The starting design was a 122-residue nanobody (VHH) directed at a FlgD Ig-like domain-containing protein from an unclassified Elusimicrobiota bacterium. All structures and binding outcomes described here were computed, and none was measured in an assay.

Target sequence: MNYIASTLALSALLAAPASAAFKLTEVSPRVFSPREGNTAISRAWFRFSNPEGAEVTIRIFDINGRLVRRNLEYSGADMFWNGRDQGGALVKGGVYIYQIESGDKVLTGTVVVAI

Starting design: QVQLQESGGGLVQAGGSLRLSCAASGSISNVLFMGWYRQAPGKEREFVATILRSGLTIYADSVKGRFTISRDNAKNTVYLQMNSLKPEDTAVYYCAVVKLTSSGGGGFQNYWGQGTQVTVSS

Residues are numbered sequentially along each chain, not by an antibody scheme.

The nanobody sat against the target's strands and adjoining loops, using its framework as well as its CDRs. Binder residues Phe33, Tyr37, Val98, Asn110 and Trp112 surrounded target Ile63, and the last two also hydrogen-bonded to target Asn64. Target Val95 touched binder Phe33, Phe47 and Thr50, and its backbone made a hydrogen bond with Tyr37. Framework Glu44 formed a salt bridge with target Lys92, while Ile58 in CDR2 lay against target Val31 and Val112. CDR3 added contacts through Leu100, Gly106 and Phe108.

Mutations always refer to the binder. Each round was built on, and compared with, the working design, meaning the best one up to that point.

## Round 1: position 100

Leu100→Ile in CDR3 was predicted to disfavor binding to the target. Leucine had rested against target Thr108, whereas isoleucine only grazed it. The two are equally hydrophobic, but isoleucine branches closer to the backbone, which probably left its bulk less well placed to reach the strand. Leu100 stayed.

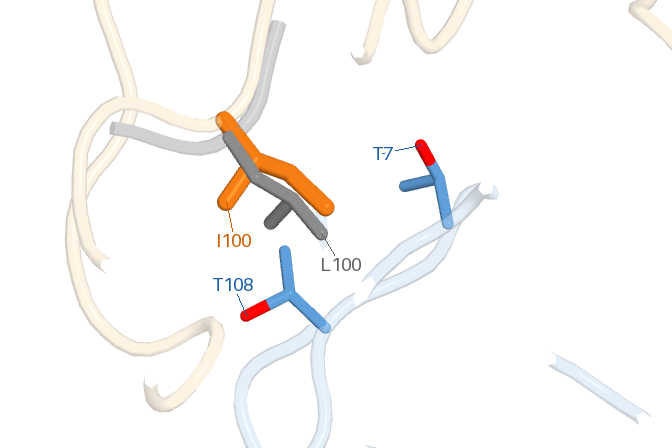
Leu100→Ile near target Thr108, with the old side chain in gray, the new one in orange and target residues in blue. These views use one predicted model apiece and draw its polar contacts as dashes; only those that persist from model to model count as bonds in the text.

## Round 2: positions 32 and 107

Introduced together, Leu32→Val/Gly107→Ile gave a predicted affinity that was severely compromised. Leu32 in CDR1 had brushed target Thr108, Gly109 and Thr110, and Gly107 in CDR3 had brushed target Gln99. The variant could not be placed on the target with confidence. A branched side chain in a glycine-rich loop may have restricted its shape, but the two mutations could not be separated, and both were dropped.

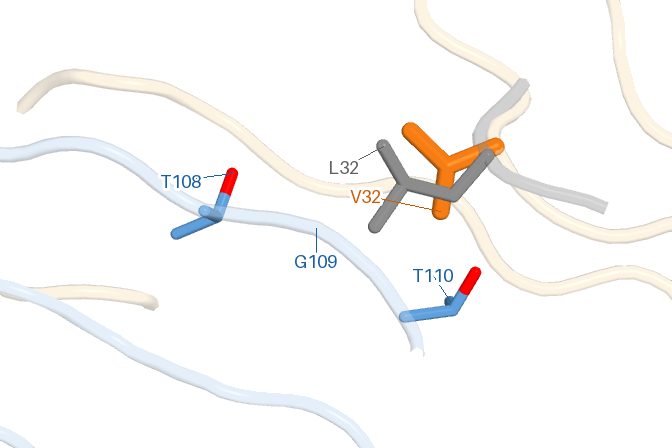
Leu32→Val beside target Thr108, Gly109 and Thr110.

## Round 3: position 98

For the Val98→Leu variant, the modelled interface bound far worse. Valine, at the base of CDR3, had fitted against target Ile63 and Ile97, and with leucine no reliable binding arrangement emerged. Since the side chain remained hydrophobic, the likely problem was too little room for an extra carbon. Valine was retained.

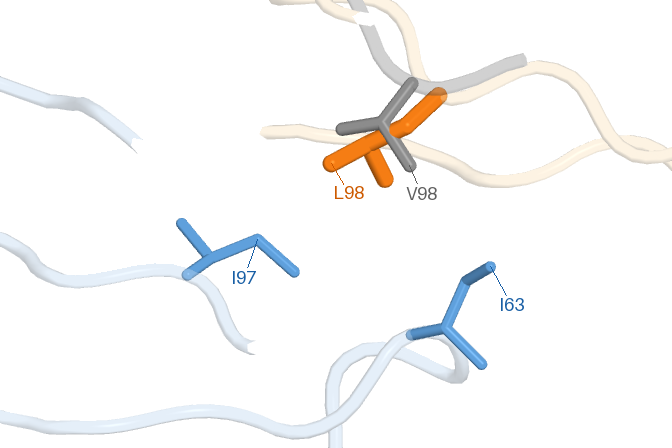
Val98→Leu with target Ile63 and Ile97.

## Round 4: positions 56 and 98

Leu56→Arg/Val98→Ala strongly disfavored binding in the prediction, and the model settled on no dependable complex. Leu56 in CDR2 had lain at the edge of target Arg30, so arginine there could have brought two positive charges together. Alanine also trimmed the side chain that had met target Ile63 and Ile97. This round could not assign the loss to either mutation, and the pair was discarded.

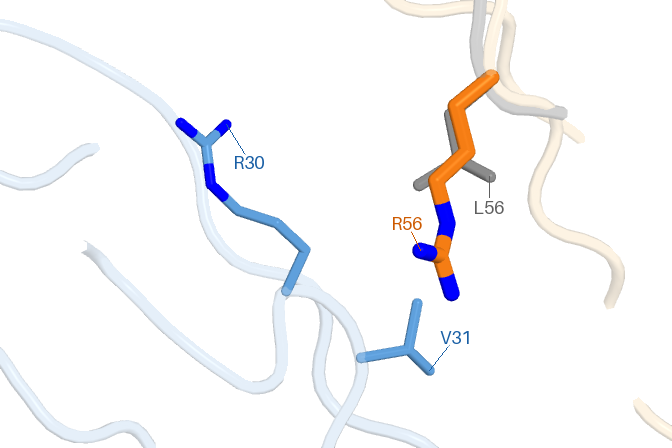
Leu56→Arg near target Arg30 and Val31, with the variant laid onto the earlier design's pose.

## Round 5: position 58

With Ile58→Val in CDR2, the computed affinity improved. Valine kept both of isoleucine's partners, target Val31 and Val112, while binder Phe47 lost its contact with target Val95. A shorter hydrophobic side chain may have sat more comfortably on this patch, although the contacts alone did not explain the gain. The variant became the working design.

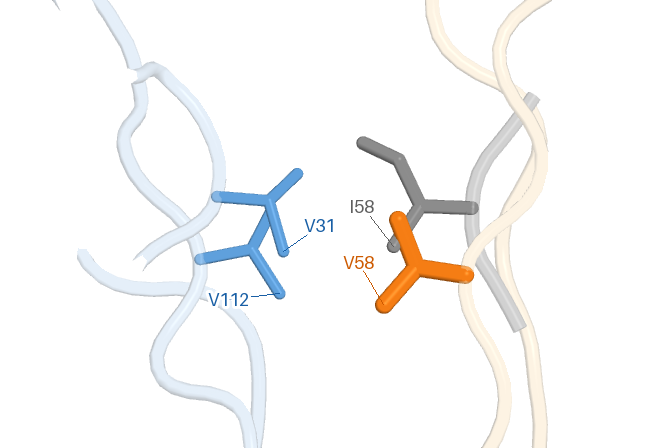
Ile58→Val against target Val31 and Val112.

## Round 6: positions 52 and 56

The Leu52→Tyr/Leu56→Tyr interface was predicted to bind about as well as before. Both CDR2 leucines had made only glancing contact with target Val31, and Leu52 also with target Val112. The tyrosines instead lay against target Arg30, a type of side chain that aromatic rings often suit. Elsewhere, binder Leu32 gained contact with target Thr108, and binder Phe47 with target Val95. The added contacts brought no net benefit, so the leucines stayed.

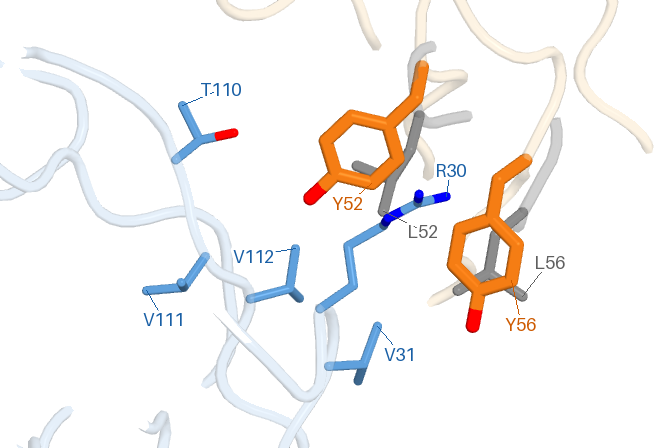
Leu52→Tyr/Leu56→Tyr with target Arg30, Val31 and Val112.

## Round 7: position 108

Phe108→Met in CDR3 was predicted to disfavor binding heavily. The phenylalanine ring had been in contact with target Phe61, Gly65, Ile97 and Thr108, and the methionine variant had no trustworthy placement. Methionine is hydrophobic too, but its flexible chain presumably could not cover the site as a broad, rigid ring did. The working design was unchanged.

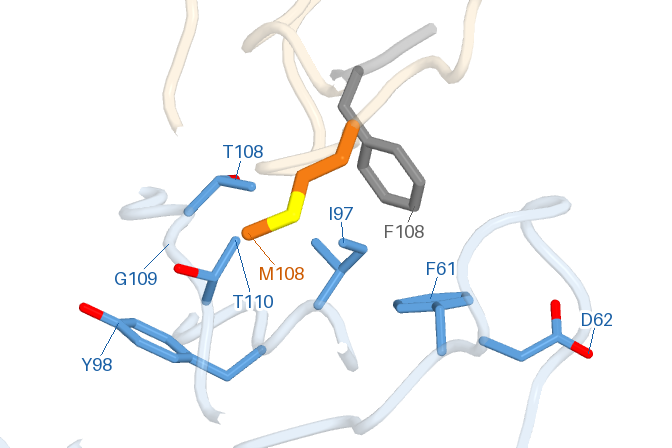
Phe108→Met near target Phe61, Ile97 and Thr108, overlaid on the earlier design's pose.

## Round 8: position 106

Introducing Gly106→Asn into CDR3 lowered the expected affinity. The glycine backbone had hydrogen-bonded to target Gln99 and Thr108. Asparagine kept the bond to Gln99, lost the other and leaned on target Val106. Glycine's freedom of backbone shape may have helped the loop lie along these strands, and a polar amide is a modest partner for valine. The mutation was not kept.

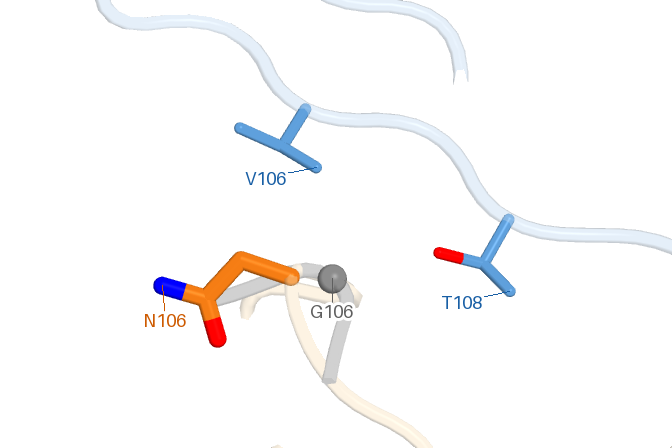
Gly106→Asn beside target Val106 and Thr108.

## Round 9: position 104

For Gly104→Asp, also in CDR3, the interface was computed to bind better. Glycine had made no consistent target contact, and aspartate only skimmed target Val106, while binder Leu32 came to rest against target Thr108. Aspartate had no salt bridge to account for the gain, so an indirect effect, such as steadying a flexible loop, was plausible. Asp104 joined the working design.

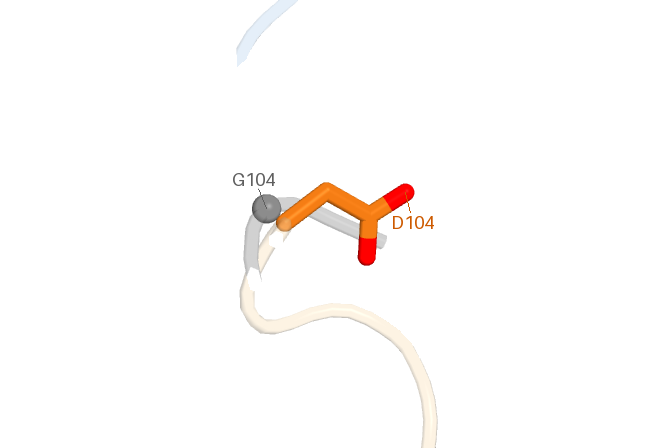
Gly104→Asp, with no target residue close enough to be drawn.

## Round 10: positions 58 and 106

Val58→Asp/Gly106→Thr sharply disfavored predicted binding, leaving the nanobody without a well-defined position on the target. Val58 had covered target Val31 and Val112, a hydrophobic patch where a charge would be costly to bury. Threonine put a branched side chain on the glycine whose backbone had bonded to target Gln99. Either could have been responsible, and neither was carried forward.

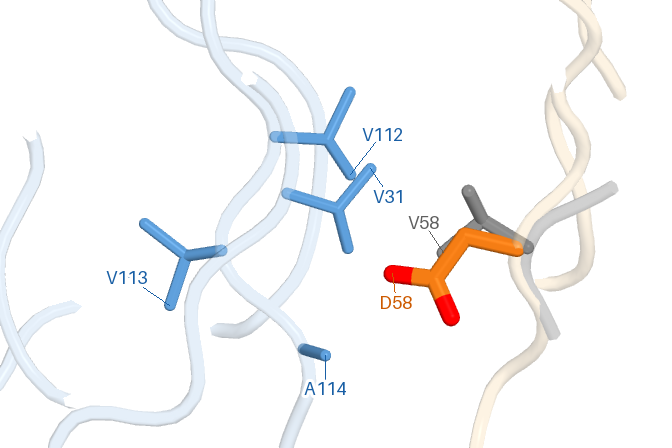
Val58→Asp near target Val31 and Val112, shown on the earlier design's pose.

## Round 11: position 108

Phe108→Tyr gave a modelled affinity that was greatly reduced. In place of phenylalanine's contacts with target Phe61, Gly65, Ile97 and Thr108, there was no convincing complex to inspect. Tyrosine adds only a hydroxyl, which suggested that the site lacked either space or a polar partner at the tip of the ring. Phe108 remained.

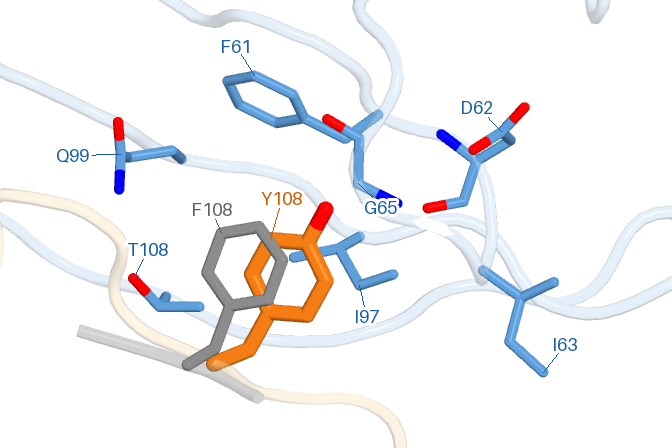
Phe108→Tyr among target Phe61, Gly65, Ile97 and Thr108, superimposed on the earlier design's pose.

## Round 12: positions 98 and 110

For the Val98→Ala/Asn110→Gly variant, the predicted interface bound better. Both CDR3 positions gave up contact. Valine had pressed on target Ile63 and Ile97, but alanine only grazed Ile97, and glycine only grazed the Ile63 that asparagine had rested on. Meanwhile binder Phe33, Thr50 and Leu52 gained contact with target Ile63, Val95 and Val112, respectively. Binder Leu32 lost its hold on target Thr108 and Gly109, along with its backbone hydrogen bond to target Thr110.

Less bulk around target Ile63 may have let the nanobody settle differently. Neither mutation was tested alone, and both entered the working design. Ala98 had also been part of the round 4 loss, which now pointed toward Arg56 as the cause, though the rest of the sequence differed too.

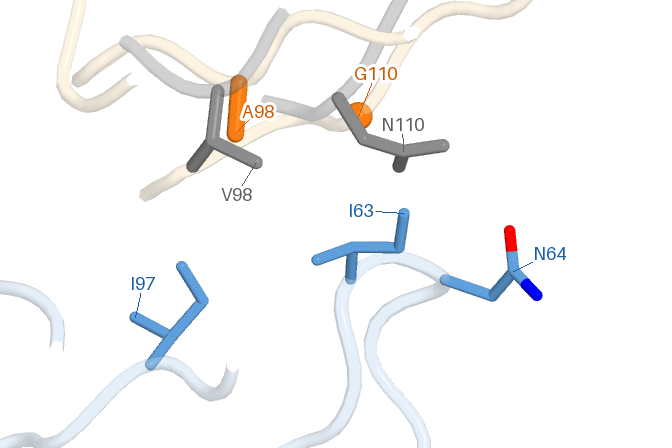
Val98→Ala/Asn110→Gly with target Ile63, Asn64 and Ile97.

## Round 13: position 98

Ala98→Tyr was predicted to disfavor binding by a wide margin. Tyrosine made more contacts than alanine's light touch on target Ile97, lying against both Ile63 and Ile97 and hydrogen-bonding to the Ile63 backbone. Binder Phe33, however, moved from target Ile63 to target Thr110, binder Phe108 lost target Gly65, and binder Trp112 lost its hydrogen bond to target Asn64. As with leucine, the position appeared too cramped, and the ring seemed to gain its contacts at its neighbors' expense. Alanine stayed.

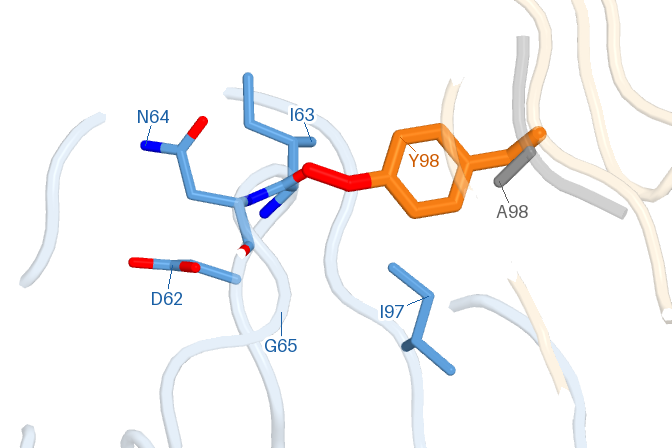
Ala98→Tyr beside target Ile63, Asn64, Gly65 and Ile97.

## Round 14: position 57

Once Thr57→Ile was introduced into CDR2, the predicted affinity improved. Neither side chain touched the target consistently. Nearby, binder Phe47 gained contact with target Val112, and binder Arg53 formed a hydrogen bond to the backbone of target Thr108. The benefit was therefore probably indirect, perhaps through a small adjustment of CDR2. Ile57 was added to the working design.

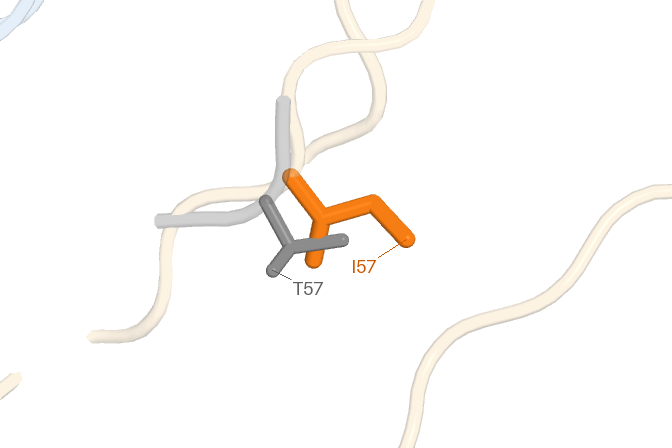
Thr57→Ile, with no target residue near enough to appear.

## Round 15: position 108

The Phe108→Val interface bound far worse in the model. Phenylalanine had spanned target Phe61, Gly65 and Ile97. Valine kept Ile97 and picked up target Thr108, but no longer reached the other two. A small hydrophobic side chain apparently left too much of the site unfilled, and it was not adopted.

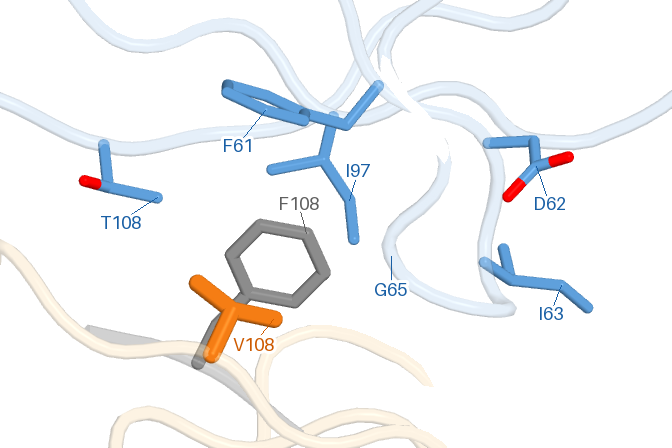
Phe108→Val with target Phe61, Gly65, Ile97 and Thr108.

## Round 16: position 108

Phe108→Lys strongly disfavored computed binding, and the location of the binder became uncertain. The mutation removed the ring from target Phe61, Gly65 and Ile97 and offered that largely nonpolar surface a flexible, charged chain. Both shape and charge were likely mismatched, and phenylalanine was kept.

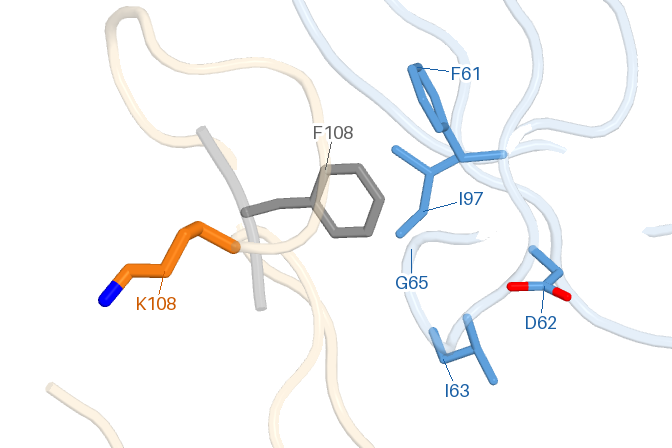
Phe108→Lys near target Phe61, Gly65 and Ile97.

## Round 17: position 108

Introduced into the current working design, Phe108→Met gave a predicted affinity that was compromised, though less severely than in round 7. Methionine held on to target Ile97 but lost the ring's contacts with target Phe61 and Gly65. The mutations gained in between may have made the interface more forgiving, yet methionine still seemed to cover only part of the site. It was not carried forward.

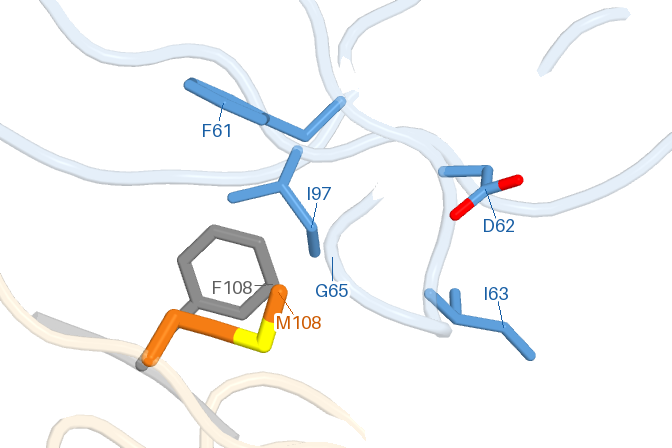
Phe108→Met alongside target Phe61, Gly65 and Ile97.

## The final design

The best design overall came from round 14 and carried Thr57→Ile/Ile58→Val/Val98→Ala/Gly104→Asp/Asn110→Gly. It was predicted to bind far better than the starting design, with a confidently modelled interface.

Final design: QVQLQESGGGLVQAGGSLRLSCAASGSISNVLFMGWYRQAPGKEREFVATILRSGLIVYADSVKGRFTISRDNAKNTVYLQMNSLKPEDTAVYYCAVAKLTSSDGGGFQGYWGQGTQVTVSS

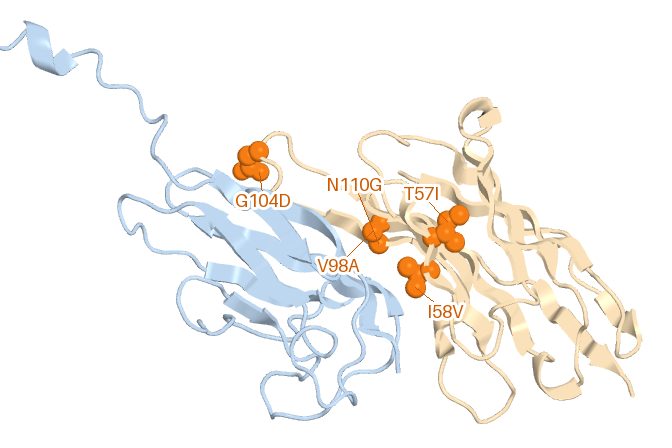
The whole final complex, with the target in pale blue, the binder in pale orange and the side chains that differ from the start as orange spheres.

## What the target wants from a binder

The predictions favored hydrophobic and aromatic cover over target Ile63, Val95 and Ile97, edged by polar contacts. Binder Phe33, Tyr37, Phe47, Thr50 and Trp112 supplied much of that surface, with hydrogen bonds from Tyr37 to the target Val95 backbone and from Trp112 to target Asn64, plus the salt bridge from Glu44 to target Lys92. These positions were never varied, so their importance was inferred from contacts alone.

The clearest preference was for phenylalanine at binder position 108, against target Phe61, Gly65 and Ile97, where methionine, tyrosine, valine and lysine all fared worse. Position 98 favored a small side chain, with alanine doing well alongside Gly110, while leucine and tyrosine did badly. The models also favored valine at 58 against target Val31 and Val112, leucine at 100 against target Thr108, and glycine at 106, whose backbone bonded to target Gln99. Ile57 and Asp104 helped with little or no direct contact.

The predictions argued against crowding target Ile63, and showed that extra contacts need not improve an interface. More tentatively, since each came paired with another mutation, they also argued against a positive charge at binder position 56 near target Arg30, a negative charge at 58, and branched side chains at 106 or 107.